Designing an antibody against a Myxococcota blue copper domain protein

Target, a blue (type 1) copper domain-containing protein from Myxococcota, or possibly one domain of it: MRLPLALSVLLATTACGGDDGGGTAVDAPSSTVARVQCGGATIAGTVTAPGFAFTPMATTISVGQVVQFMMPATHNAISDEGLFTADFNATVCYRFDAARTYPFHCGPHGFTGTIVVQ

Starting antibody Fv, heavy and light variable domains: VH: EVQLVESGGGLVQPGGSLRLSCAASGYTFSDWVIHWVRQAPGKGLEWIGGILPRNGRTIFSPKFKGRFTISADTSKNTAYLQMNSLRAEDTAVYYCARLDFFYSFDYWGQGTLVTVSS VL: DIQMTQSPSSLSASVGDRVTITCRASSSSPYNLLHWYQQKPGKAPKLLIYSTSSLQSGVPSRFSGSRSGTDFTLTISSLQPEDFATYYCQQDYSYHPYYTFGQGTKVEIK

Nothing here has been tested at the bench, so all structures and effects on binding are a model's predictions. Numbering runs sequentially along each chain, not by an antibody scheme. Antibody residues are labelled heavy or light, and unlabelled residues belong to the target.

The site is mostly loops. Heavy CDR-H3 lies against Gly51, Phe52, Thr74, Phe88, Pro108 and His109, while CDR-H1 meets Phe52 and His109. CDR-H2 reaches Phe52, Asp80 and the strand residues His105, Gly110 and Phe111. Each step edits the baseline, meaning the best design so far, and is compared with it.

1. What happens with heavy R54T and light S94Y, when heavy Arg54 hydrogen-bonds to the Phe52 backbone and light Ser94 grazes Phe88? Predicted affinity falls sharply, and the edits are dropped. No reliable pose emerges. Threonine may be too short to reach the backbone, or tyrosine may crowd the interface, but the two cannot be separated.

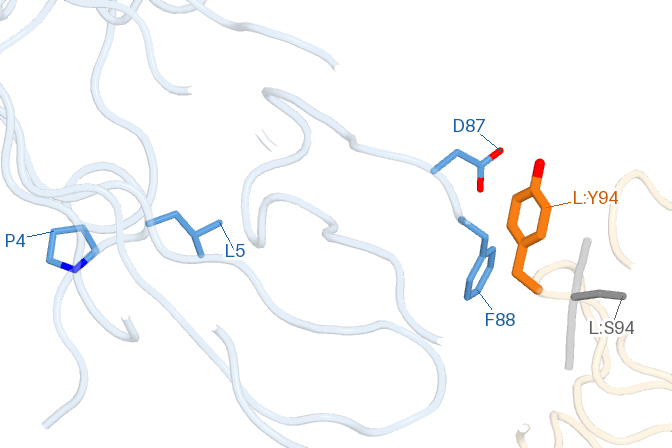
Light S94Y near Asp87 and Phe88, with the old side chain gray, the new one orange and target residues blue. Only one of the repeated predictions is pictured each time, with dashes for its possible hydrogen bonds; only those that persist from model to model count as bonds in the text.

2. Heavy Asp100 makes a backbone hydrogen bond to His109, heavy Phe101 rests on Gly51, Phe52 and Thr74, light Leu33 has no lasting contact, and light Ser94 brushes Phe88. How does heavy D100K/F101E with light L33Y/S94D fare? It is far less likely to bind, by the model, and the baseline stands. The complex is too uncertain to read. Reversing the charge at heavy 100 could disturb CDR-H3, though any of the edits may contribute.

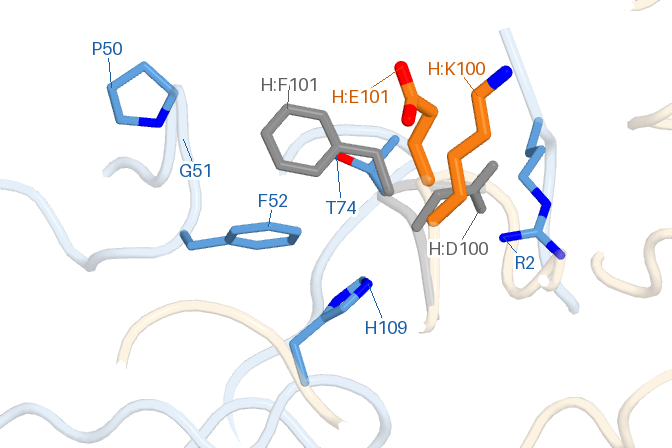
Heavy D100K/F101E laid onto the earlier pose, near Gly51, Phe52, Thr74 and His109.

3. Heavy Tyr103 hydrogen-bonds to the Thr74 backbone and sits against Thr74, Phe88, Pro108 and His109, while light His35 has no regular partner on the target. What follows from heavy Y103D and light H35I? Predicted affinity drops steeply, so neither is kept. The model finds no convincing pose. A short, charged aspartate probably suits this largely nonpolar patch poorly, although the light edit may share the blame.

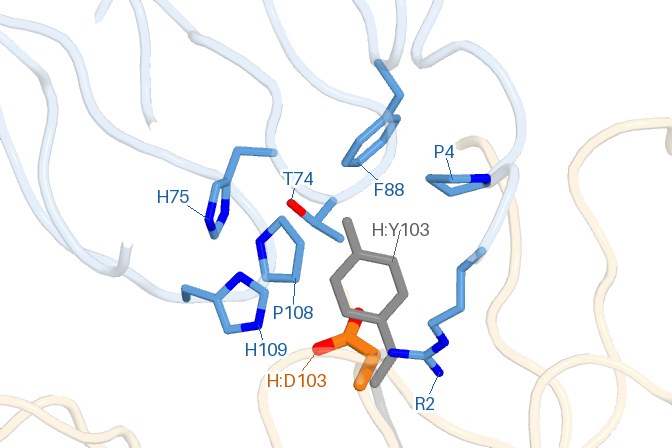
Heavy Y103D laid onto the earlier pose, among Thr74, Phe88, Pro108 and His109.

4. Heavy Arg57 forms a salt bridge with Asp80 and lies along His105 and Gly110. What does heavy R57E do alone? The design becomes much less likely to bind, by the model, and the arginine stays. There is no trustworthy pose, but the loss belongs to this edit. Glutamate presumably turns attraction to Asp80 into repulsion and covers less of the neighbouring strands.

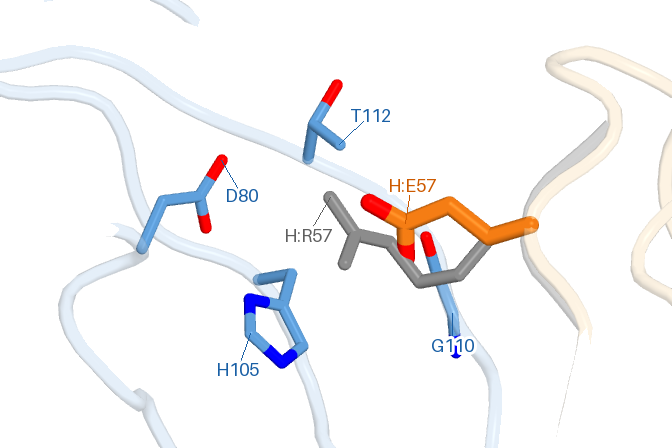
Heavy R57E laid onto the earlier pose, beside Asp80, His105 and Gly110.

5. What about heavy F101I/S104Y with light Y31K/L33Q, where only heavy Phe101, on Gly51, Phe52 and Thr74, starts with steady contacts? Predicted affinity falls, leaving the baseline in place. The pose shifts: heavy Ile101 meets Phe52 and His75 and makes a backbone hydrogen bond to His109, and light Lys31 bonds to the Ala73 backbone. The other two stay clear of the target. The new bonds may not repay the shift and the lost hold on Gly51 and Thr74.

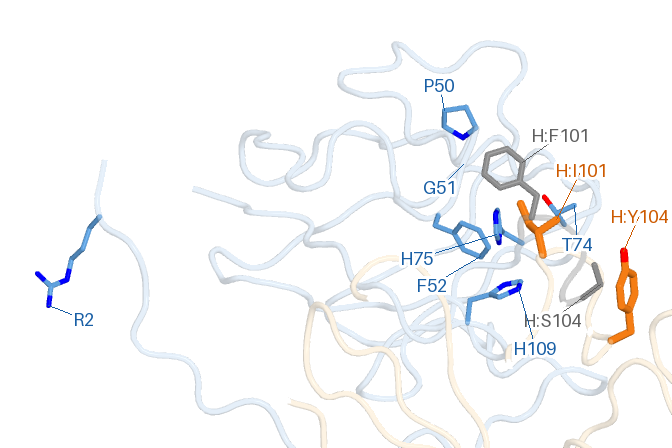
Heavy F101I/S104Y, shown with Gly51, Phe52, Thr74, His75 and His109.

6. Heavy Tyr103 bonds to the Thr74 backbone and touches Thr74, Phe88, Pro108 and His109. How does the target respond to heavy Y103W? Predicted affinity rises, and this becomes the baseline. Heavy Trp103 keeps the hydrogen bond and the packing on Thr74, Phe88 and Pro108, giving up only His109. Its larger nonpolar surface probably fits this patch better.

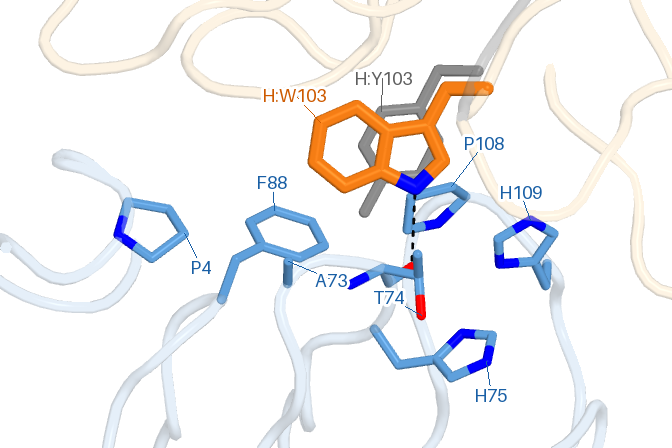
Heavy Y103W among Thr74, Phe88, Pro108 and His109.

7. In CDR-L3, light Tyr93 lies against Phe88, Gly107 and Pro108, and light Tyr95 only skims Arg2. Where does light Y93R/Y95W lead? The variant is less likely to bind, by the model, and is set aside. Light Arg93 holds no steady contact, and light Trp95 merely brushes Asn76 and Ile78. Light Ser94 settles on Phe88, but heavy Leu99 leaves Pro108. Losing the ring at light 93 is a plausible cause, though it is not tested alone.

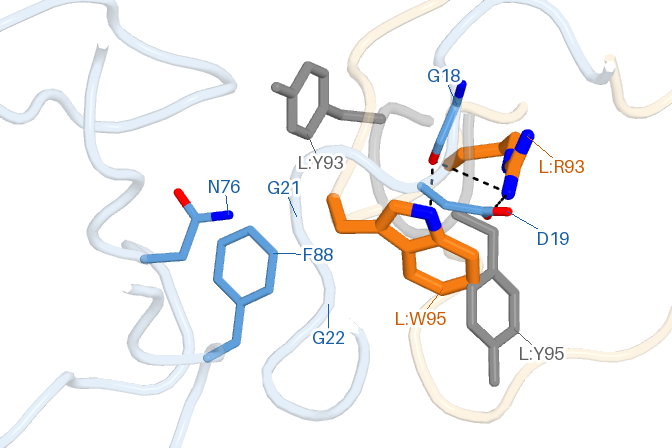
Light Y93R/Y95W, with the old binder laid onto the new pose, near Asn76 and Phe88.

8. Heavy Val33 rests on His109, and in this baseline light Tyr31 hydrogen-bonds to Asp87. What comes of heavy V33N and light Y31R? Predicted affinity declines, and both are discarded. Heavy Asn33 keeps the packing and adds a bond to the His109 backbone, but light Arg31 only grazes Ala73 and Thr74. Light Pro30 reaches Phe88 and light Tyr95 bonds to Asp87, while heavy Leu99 loses Pro108 and heavy Phe102 loses Thr74. The lost CDR-H3 packing may outweigh the gains.

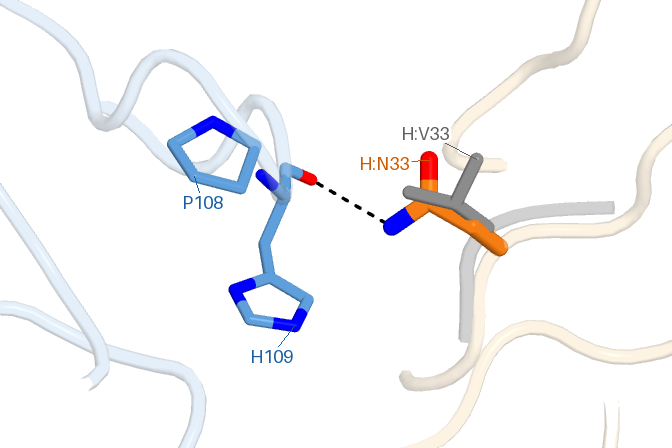
Heavy V33N next to Pro108 and His109.

9. With heavy Phe101 now against Gly51, Phe52 and His75, and light Pro97 making no stable contact, what is the effect of heavy F101G and light P97T? Binding is far less likely, by the model, and the baseline holds. No dependable pose remains. Glycine leaves no side chain to meet these loops, and both edits could make their CDRs floppier.

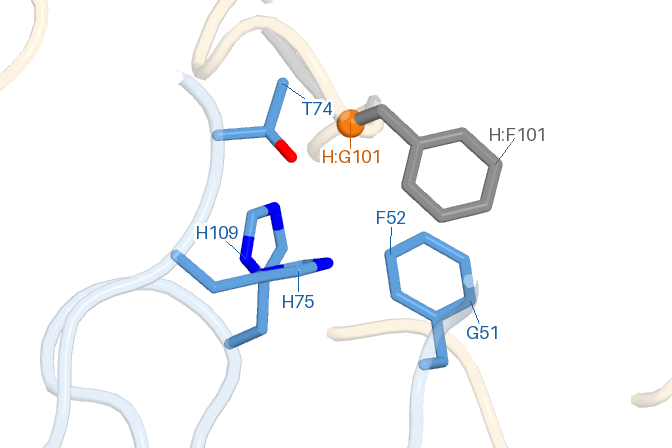
Heavy F101G laid onto the earlier pose, facing Gly51, Phe52 and His75.

10. Heavy Leu52 covers Gly110 and Phe111, and heavy Phe101 contacts Gly51, Phe52 and His75. How does heavy L52F/F101P turn out? Predicted affinity plunges, and the pair is rejected. The model cannot place the antibody with confidence. Proline restricts the loop and lacks a backbone NH, while a ring at heavy 52 may be too bulky against Gly110.

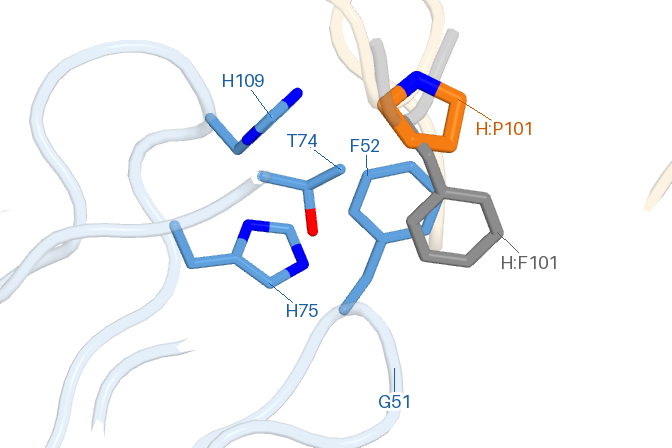
Heavy F101P near Gly51, Phe52, His75 and His109.

11. What if heavy L52S/N55Y/D100Y/F101M replaces those same residues along with heavy Asn55, which bonds to the Gly110 backbone, and heavy Asp100, whose backbone bonds to His109? The result is much less likely to bind, by the model, and none of it carries forward. The pose is again uncertain. Altering CDR-H2 and CDR-H3 together may loosen the grip on His109 and Gly110 from both sides.

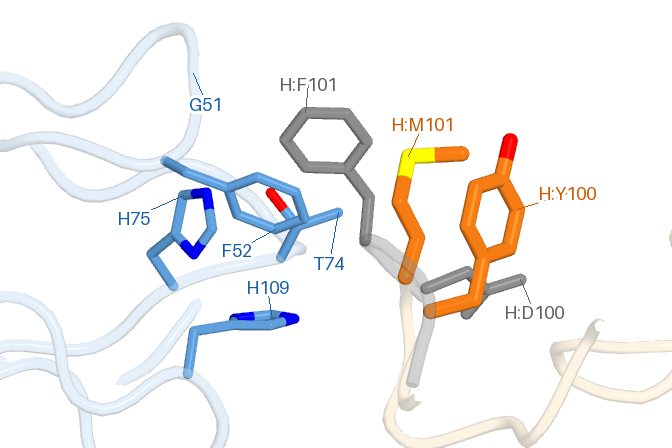
Heavy D100Y/F101M laid onto the earlier pose, near Phe52, His75 and His109.

12. Neither light Asp92 nor light Tyr98 touches the target consistently. What does light D92G/Y98G bring? Predicted affinity goes up, and both edits join the baseline. The glycines make no steady contacts either, but light Tyr95 now hydrogen-bonds to Asn76 and Asp87 and leans on Phe88, while heavy Leu99 loses Pro108. The pair may give CDR-L3 the freedom to bring that tyrosine into place.

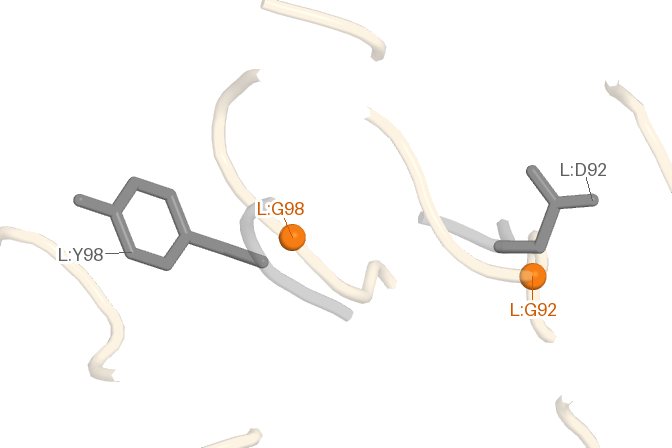
Light D92G/Y98G, with no target residue close enough to be drawn.

13. Heavy Trp32 lies on Phe52, and heavy Phe101 now spans Gly51, Phe52, Thr74 and His75, with a backbone bond to His109. What does the model make of heavy W32Y/F101G? Predicted affinity falls, so the baseline is retained. The pose moves, heavy Tyr32 has no lasting contact, and heavy Gly101 only skims Phe52, Thr74 and His109. Shrinking both side chains probably leaves Phe52 too exposed.

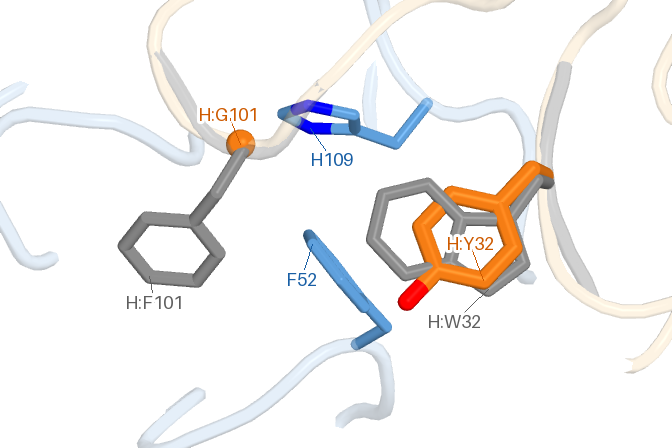
Heavy W32Y/F101G, with the old binder laid onto the new pose, near Phe52 and His109.

14. Heavy Asp100 and heavy Phe101 both bond to His109 through the backbone, and the latter covers Gly51, Phe52, Thr74 and His75. Heavy Trp103 bonds to Thr74 and packs against it, Phe88 and Pro108, while light Pro30 has no steady contact. How does heavy D100E/F101E/W103M with light P30A compare? It is more likely to bind, by the model, and becomes the baseline. Both His109 bonds survive, and heavy Glu101 lies along Phe52 and Thr74 while hydrogen-bonding to Thr74 and His75. Heavy Met103 keeps the packing without the bond, and light Ala30 stays clear. Heavy Leu99 regains Pro108, though light Tyr31 loses its Asp87 bond and light Tyr95 leaves Phe88. The new polar bonds may help, but no edit is isolated. Heavy Glu101 also appears in step 2, so its value seems to depend on the accompanying edits.

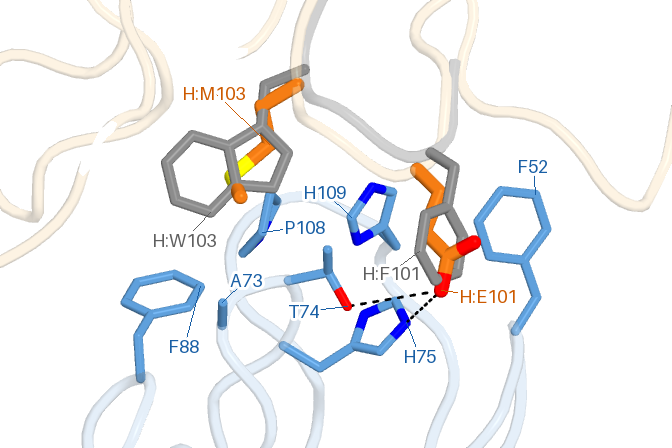
Heavy F101E/W103M with Phe52, Thr74, His75, Phe88, Pro108 and His109.

The best design overall carries heavy D100E/F101E/Y103M and light P30A/D92G/Y98G. It has a confidently modelled interface and far higher predicted affinity than the start.

Final design: VH: EVQLVESGGGLVQPGGSLRLSCAASGYTFSDWVIHWVRQAPGKGLEWIGGILPRNGRTIFSPKFKGRFTISADTSKNTAYLQMNSLRAEDTAVYYCARLEEFMSFDYWGQGTLVTVSS VL: DIQMTQSPSSLSASVGDRVTITCRASSSSAYNLLHWYQQKPGKAPKLLIYSTSSLQSGVPSRFSGSRSGTDFTLTISSLQPEDFATYYCQQGYSYHPGYTFGQGTKVEIK

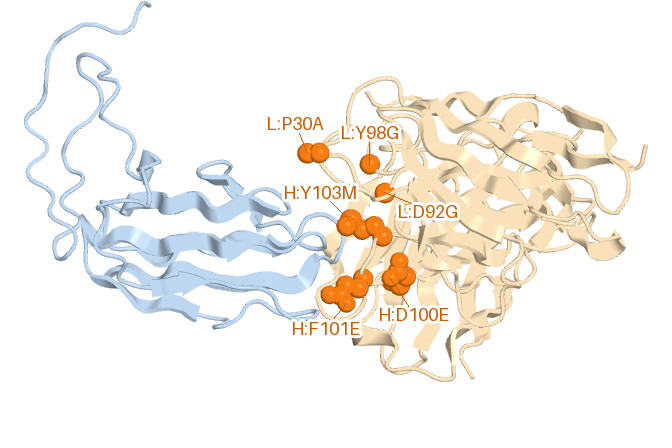
The whole final complex, with the target pale blue, the antibody pale orange and side chains that differ from the start as orange spheres.

For this target, the predictions favor a positive charge at heavy 57 facing Asp80, with heavy Leu52 and heavy Asn55 against Gly110. They favor a large uncharged side chain at heavy 103, such as tryptophan or methionine, on Thr74, Phe88 and Pro108. Phe52 is covered by heavy Trp32 and by heavy 101, where phenylalanine serves, as does a hydrogen-bonding glutamate in the final combination. His109 is held by heavy Val33 and the CDR-H3 backbone, and every retained design keeps heavy 100 acidic.

On the light chain, the predictions favor Tyr93 against Phe88, Gly107 and Pro108. They also favor glycines at light 92 and 98, which accompany light Tyr95 bonding to Asn76 and Asp87.

The clearest thing to avoid is glutamate at heavy 57. Aspartate at heavy 103, glycine or proline at heavy 101, and replacements of heavy Leu52, heavy Arg54 or light Tyr93 also look risky, although each is seen only alongside other edits.